The target is an acetyltransferase and methyltransferase domain-containing protein from Rhodobacterales.

Target sequence: MSLLSLRSDRLVAIRPEEIATGDLAALFAPEVVRWLPPGFQTCEGEADQRAFLRKLQHQAEVIGLADARGEVLGLMVLTDAAPGEDTRHLGYLLAERVWGQGLASELLAALQVQMRGRAVTLAGGVMMQNHGSARVLVKAGFVPDHAEASAAAEGEVIYRWRAT

Starting binder sequence: DDPGAVFQGRYVEVDGDRYVLGPADIDEDDDDDAGDDEVWVTAPAYLASDPSRRYTVRALVRRNPDTGRVLNDFKNVEVREQ

This is the structural model for those sequences.
């Protein structure tokens, strides 16, 4: 099942090339990408942002997250599992204007419904200072993995959730 | 109550040094030492122990034959400081 079929009460998946320029700029705003890898933070303008998303599509499913009116609220990324493994790595971000409305929890719940009954583990990385995202993952049933080899960056903690 | 940002970078290790990767370009024209389901990729990177040090990483990686997406099993890693 493709990430493009993901939906919830308030969110519908769209193709990333359908994200309007103004919505794209909001997703790459400094306050949104603050705790994300430098590639998110160093995009200058629409051309860089669209090129960055195209590169991400080489290694993951990438979707925009829109409301019923077509306003883009966020972005989600989900990798393929490596050979012999069941782990898929997720990423997401929401425009600052929609923070504090339970949308991240709603998004994760919708993804978990799609994964139920499959042999899959979801993994997401959170910088230690990003307490809000850590709380969202824990509330969704993710468990922190403090093993050093799990994390790419210093100060990053990987959270995992195994589908049942 | 949620700030809404989660993302894990990819990395490679060479001689005990960890290089955190940005998104990669696929080197479609390079087939040296590549198996049927492998491609060379090039990615910007930074040294995990000193992020001000920037690198270009070239590596061989498997491509999912069903989706065309690259996986995370990098080998034959070449690192060059920018």
């Amino acid at each position: 099942m493709s990430l493009l079929s993901l939906r919830s009460d308030r969110l519908v998946a769209i193709r990333p090339e359908e994200i309007a320029t103004g919505d794209l700029a909001a997703l790459f705003a400094p306050e949104v990408v603050r705790w994300l890898p430098p590639g998110f933070q160093t995009c200058e303008g629409e051309a860089d942002q669209r090129a960055f998303l195209r590169k991400l599509q080489h290694q993951a499913e990438v979707i925009g997250l829109a409301d019923a009116r077509g306003e883009v609220l966020g972005l989600m990324v989900l990798t393929d599992a490596a050979p012999g493994e069941d782990t898929r790595h997720l990423g997401y971000l929401l425009a600052e204007r929609v923070w504090g409305q339970g949308l991240a929890s709603e998004l994760l719940a919708a993804l978990q419904v799609q994964m139920r009954g499959r042999a899959v583990t979801l993994a997401g990385g959170v910088m230690m200072q990003n307490h809000g995202s850590a709380r969202v993952l824990v509330k969704a049933g993710f468990v922190p993995d403090h093993a050093e080899a799990s994390a790419a960056a210093e100060g990053e903690v990987i959270y995992r959730w195994r589908a049942t | 109550d949620d700030p809404g940002a989660v993302f894990q970078g990819r990395y490679v290790e060479v001689d005990g040094d960890r290089y955190v990767l940005g998104p990669a370009d696929i080197d479609e024209d390079d087939d040296d030492d590549a198996g049927d389901d492998e491609v060379w990729v090039t990615a910007p990177a930074y040294l995990a122990s000193d992020p001000s040090r920037r690198y270009t990483v070239r590596a061989l990686v498997r491509r999912n034959p069903d989706t065309g997406r690259v996986l995370n099993d990098f080998k034959n890693v070449e690192v060059r400081e920018q």

All structures and outcomes below are computed predictions, plausible but untested by experiment.

The first candidate makes the binder substitutions P3→A and V70→L, which are predicted to leave binding about the same. In the binder's N-terminal loop, P3 rests against target W99, which the smaller alanine only grazes. L70 keeps the backbone hydrogen bond to target H58 and adds packing against it, so a small loss and a small gain may cancel. The starting sequence remains the working design.

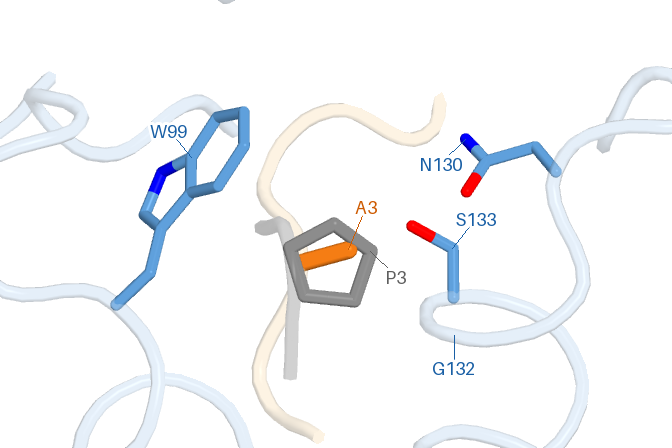
Binder P3→A near target W99, N130 and S133, with the old side chain gray, the new one orange and target residues blue. Each close-up shows one of several predicted models, with close polar atoms joined by dashes; the text follows the consensus of the predictions, so the two can differ.

Relative to the working design, V6→Y, R54→L and T67→G seem to strongly disfavor complex formation in the model. V6 nestles among target L90, Y92 and G124 and pairs its backbone with Y92. Tyrosine instead lies against target L36, P37 and F40, taking over the backbone bond to target G125 from binder F7. This suggests that the ring is too large for valine's site and shifts the loop. G67 also loses a hydrogen bond to target D80, while position 54 has little contact to lose.

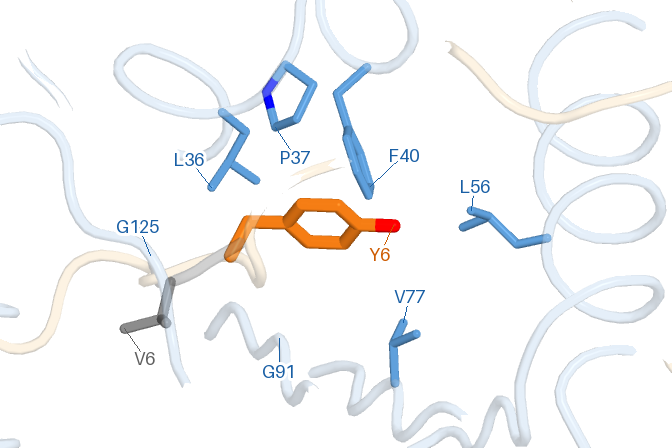
Binder V6→Y with target L36, P37, F40, G91 and G125.

For the candidate with D1→H and A24→S, predicted binding stays roughly unchanged. Histidine at the binder's tip hydrogen-bonds to target R135, and the S24 backbone bonds to target Q59. Both original residues make only glancing contact. The new bonds may gain little because they compete with water.

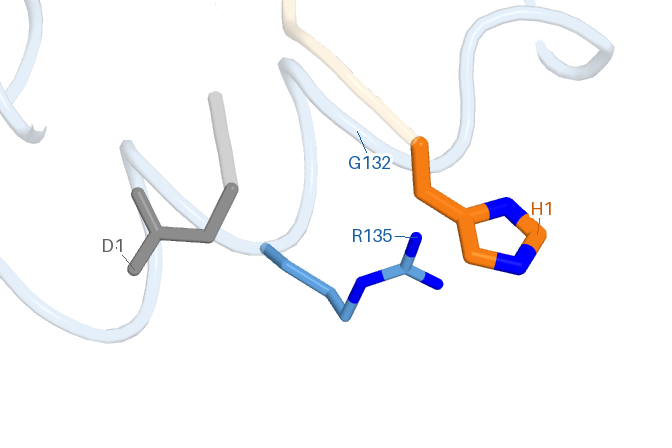
Binder D1→H beside target G132 and R135, with the old binder laid onto the new pose.

Binding under Q8→N and R18→V is predicted to be impaired. Asparagine, one carbon shorter than glutamine, keeps the hydrogen bond to target H89 but no longer reaches target I158 or the S150 backbone. On the binder's second strand, valine gives up arginine's bond to the target A151 backbone and its packing on A152. Reach seems to matter here, though either shortening could be responsible.

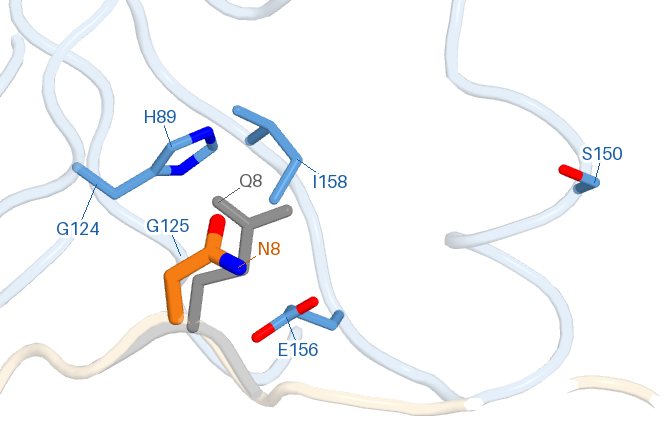
Binder Q8→N with target H89, S150 and I158.

With the working design as the baseline, G4→L, V6→A and R10→F keep predicted affinity about level. L4 gains packing against target L94, A104 and V136, plus a backbone bond to L94. A6 retains the backbone pairing with target Y92 but loses touch with L90 and G124. F10 trades a hydrogen bond to target Q59 for added packing on T79 and H89. Gains and losses plausibly balance, and none of these substitutions is kept.

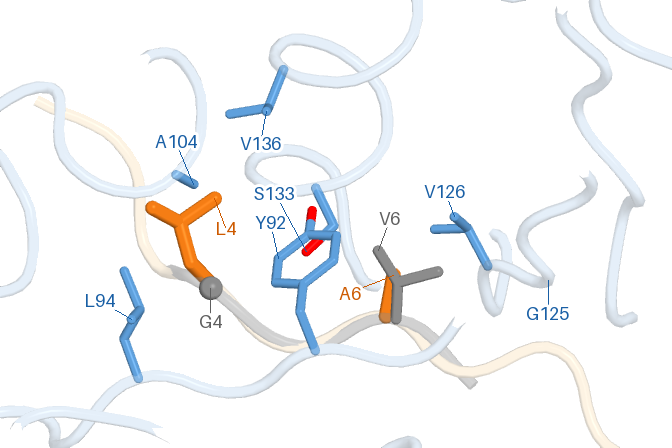
Binder V6→A and G4→L with target Y92, L94, A104 and V136.

Together, D2→A, P3→V and Q8→R are predicted to weaken binding. Position 2 makes little contact either way, and V3 keeps target W99 while adding contacts with N130 and S133. R8 still reaches target I158 and S150 but loses the hydrogen bond to H89. That bond also disappears in the previous candidate without a net cost, so the contacts do not clearly explain this result.

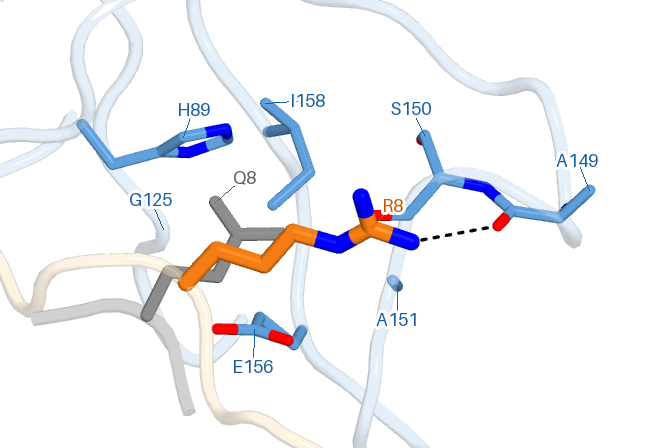
Binder Q8→R among target H89, S150, E156 and I158.

Compared with the working design, G9→Y, P23→M and T67→H appear to disfavor the modelled complex. Y9 adds broad packing on target L36, P37, M127, A153 and E156, and M23 keeps proline's partners, target F52, K55 and L56. However, target D80 loses its hydrogen bonds from binder positions 64 and 67, and binder R10 lets go of target Q59. These losses may outweigh the new packing.

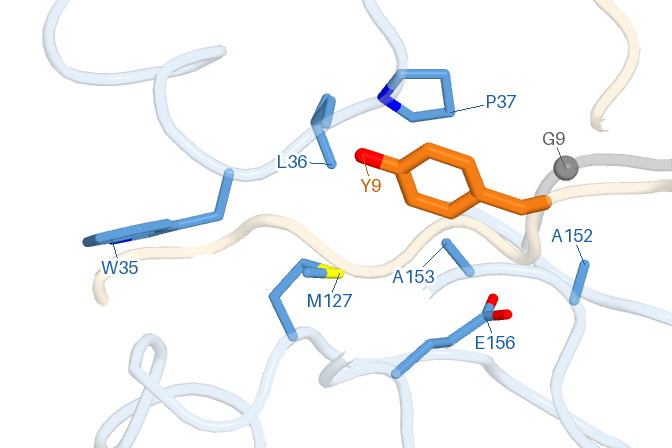
Binder G9→Y with target L36, P37, M127, A153 and E156.

For the I26→E and R69→Y candidate, predicted binding deteriorates sharply. I26 leans on target H58, whereas glutamate finds no stable partner. R69 lies along target H58, Q59 and A60 and forms a salt bridge with D80. Tyrosine still packs nearby but has no positive charge to offer the aspartate. Both loop positions lose an interaction, and either could contribute.

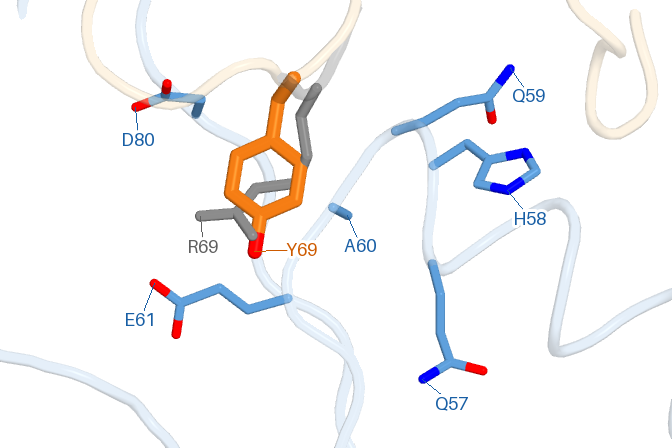
Binder R69→Y with target H58, Q59, A60, E61 and D80.

Against the same baseline, G4→L and R69→Q greatly lower predicted affinity. The binder cannot be placed reliably on the target, so there are no new contacts to interpret. Since G4→L is tolerated in an earlier combination, suspicion falls on removing the charge that pairs with target D80.

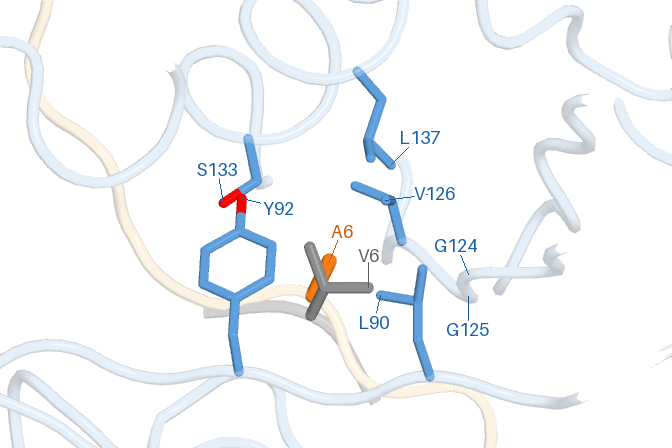
Binder V6→A with target L90, Y92, G124 and L137.



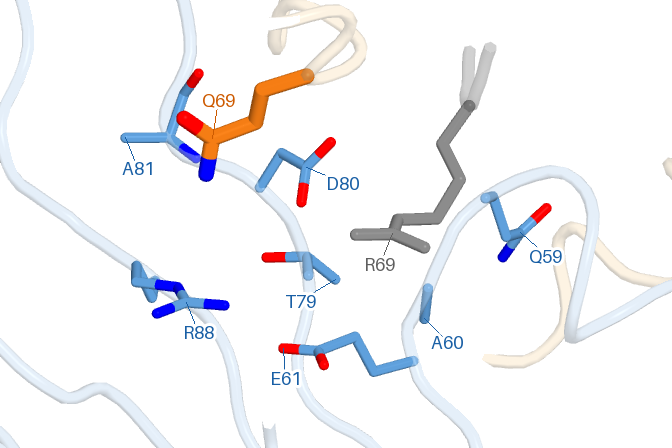
Binder R69→Q near target Q59, A60 and D80, with the variant laid onto the earlier design's pose.

Just before that candidate in the run comes V6→A with R10→L and R62→F, a combination predicted to leave binding essentially unchanged. Alanine again preserves the backbone pairing with target Y92, and binder Q8 again gains a backbone bond to target L90, perhaps offsetting the lost packing. L10 rests on target Q59 without arginine's hydrogen bond, and F62, on the fourth strand, makes no lasting contact.

Relative to the working design, G9→L, R10→L and R62→F seem to strongly disfavor the modelled complex. L9 packs against target P37, M127, A153 and E156, and F62 meets target P83. Meanwhile, L10 only skims target Q59, and binder R18 loses its bond to target A151. Because the last two substitutions are tolerated alongside V6→A, leucine at position 9 is the likeliest cause, perhaps by displacing its neighbors.

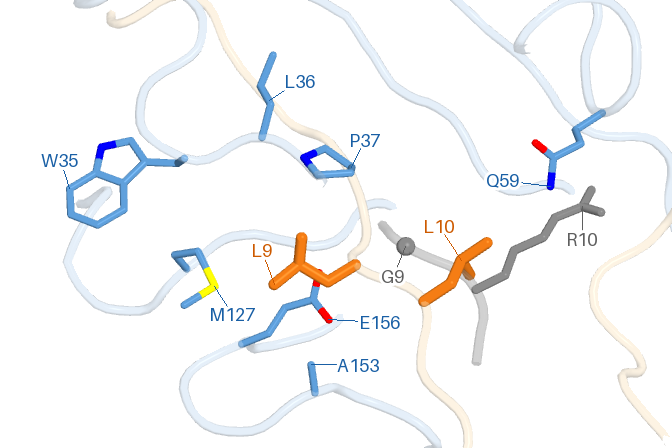
Binder G9→L and R10→L with target P37, Q59, M127 and E156.

For the candidate carrying D2→Q, Y46→L and R69→K, binding is expected to deteriorate. Q2 remains marginal, and L46, on the third strand, keeps tyrosine's contact with target P38. Lysine preserves the charge and packing at position 69, but bonds to the target Q57 backbone and forms no salt bridge with D80. All three replacements of R69 occur in poorer candidates, suggesting that arginine's shape matters as well as its charge.

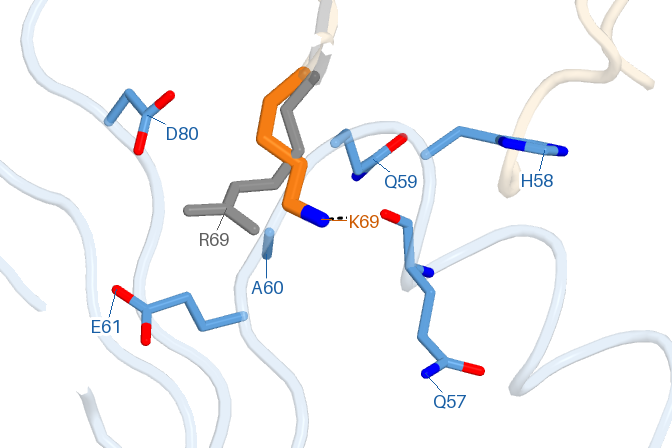
Binder R69→K with target Q57, H58, Q59 and D80.

Binding under F7→W and A24→P is predicted to improve. Tryptophan keeps phenylalanine's contacts with target P37, F40, L56 and V77 and its backbone bond to G125, while the larger ring also reaches L36 and G91. P24 settles against target Q59 and may stiffen its own loop. Better filling of a hydrophobic pocket is a reasonable explanation, although the two effects cannot be separated. Both substitutions enter the working design.

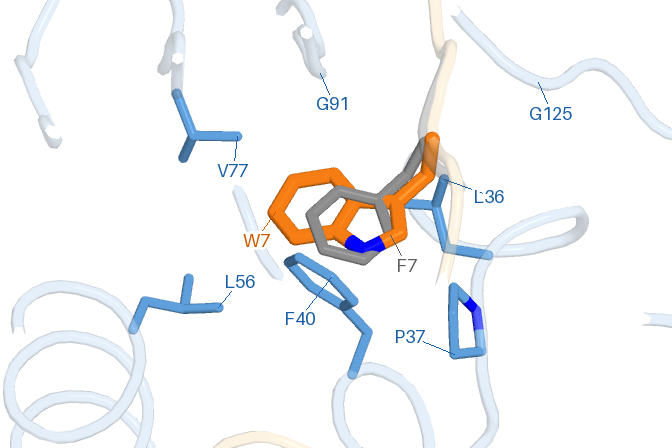
Binder F7→W among target L36, P37, F40, L56, V77 and G91.

With this updated working design as the baseline, P3→R, G9→Y and Y46→W raise predicted affinity. R3 keeps proline's contacts with target W99 and S133. Y9 spreads across target P37, M127, A152, A153 and E156 and hydrogen-bonds to the W35 backbone, although binder Q8 loses target S150 and I158. W46 extends its packing from target P38 to G39 and T42. G9→Y also appears in a poorer candidate, so its value may depend on the accompanying residues. All three substitutions are carried forward.

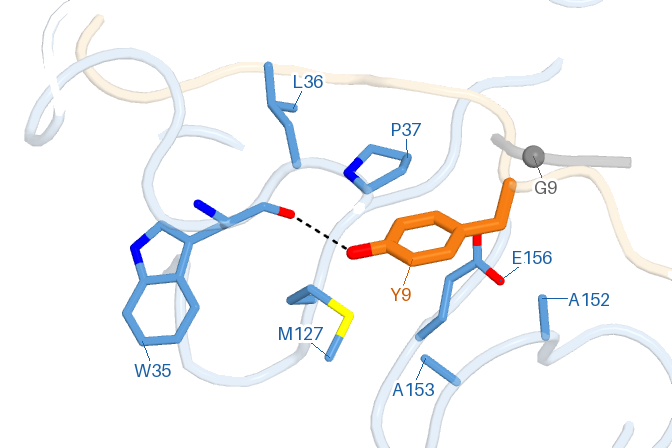
Binder G9→Y with target W35, P37, M127, A152 and E156.

The pair I26→T and L71→K is predicted to weaken binding. T26 still touches target H58, and position 71 shifts from target A82 to P83. Polar contacts even appear elsewhere, so the contacts offer no clear explanation, though both substitutions make these loop positions less hydrophobic. Neither is kept.

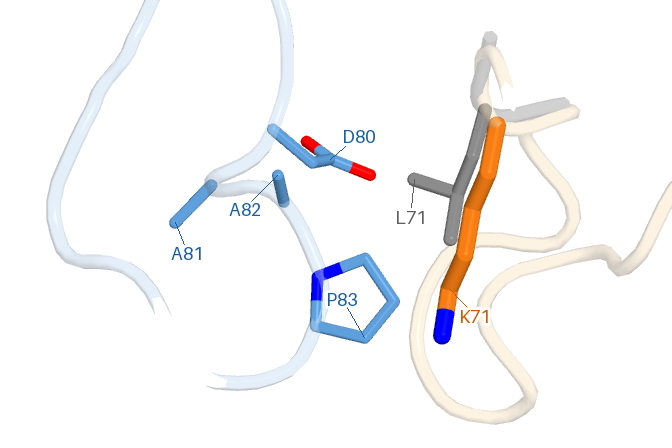
Binder L71→K beside target D80, A81, A82 and P83.

The best design overall carries P3→R, F7→W, G9→Y, A24→P and Y46→W, and is predicted to bind better than the start, with a confidently modelled interface.

Final binder sequence: DDRGAVWQYRYVEVDGDRYVLGPPDIDEDDDDDAGDDEVWVTAPAWLASDPSRRYTVRALVRRNPDTGRVLNDFKNVEVREQ

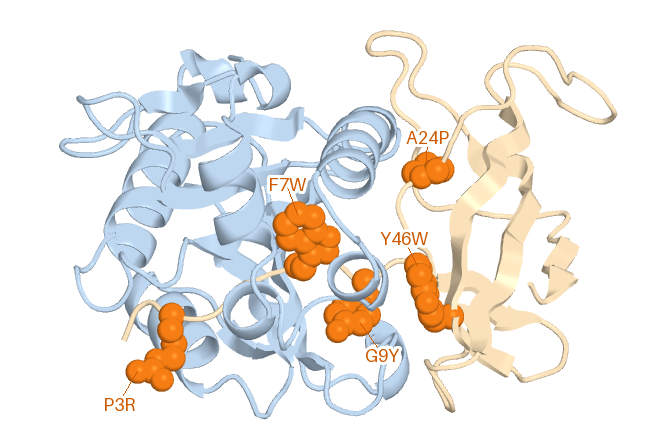
The final complex, with the target pale blue, the binder pale orange and side chains that differ from the start as orange spheres.

The predictions favor a binder whose N-terminal loop pairs its backbone with target Y92 and G125, using a small side chain at position 6 and a large aromatic at 7. The best combination has W7, Y9 and W46 around the target's W35 to T42 stretch, with binder P24 against target Q59. It also retains binder Q8 and R18 for reach, hydrophobic residues at 26 and 71, and N64, T67 and especially R69 around target D80.

The predictions argue against tyrosine at binder position 6, leucine at 9, and disturbing the partners of target D80, even by exchanging arginine for lysine. Each preference is inferred from substitutions made in combination, and extra contacts alone do not ensure better predicted binding.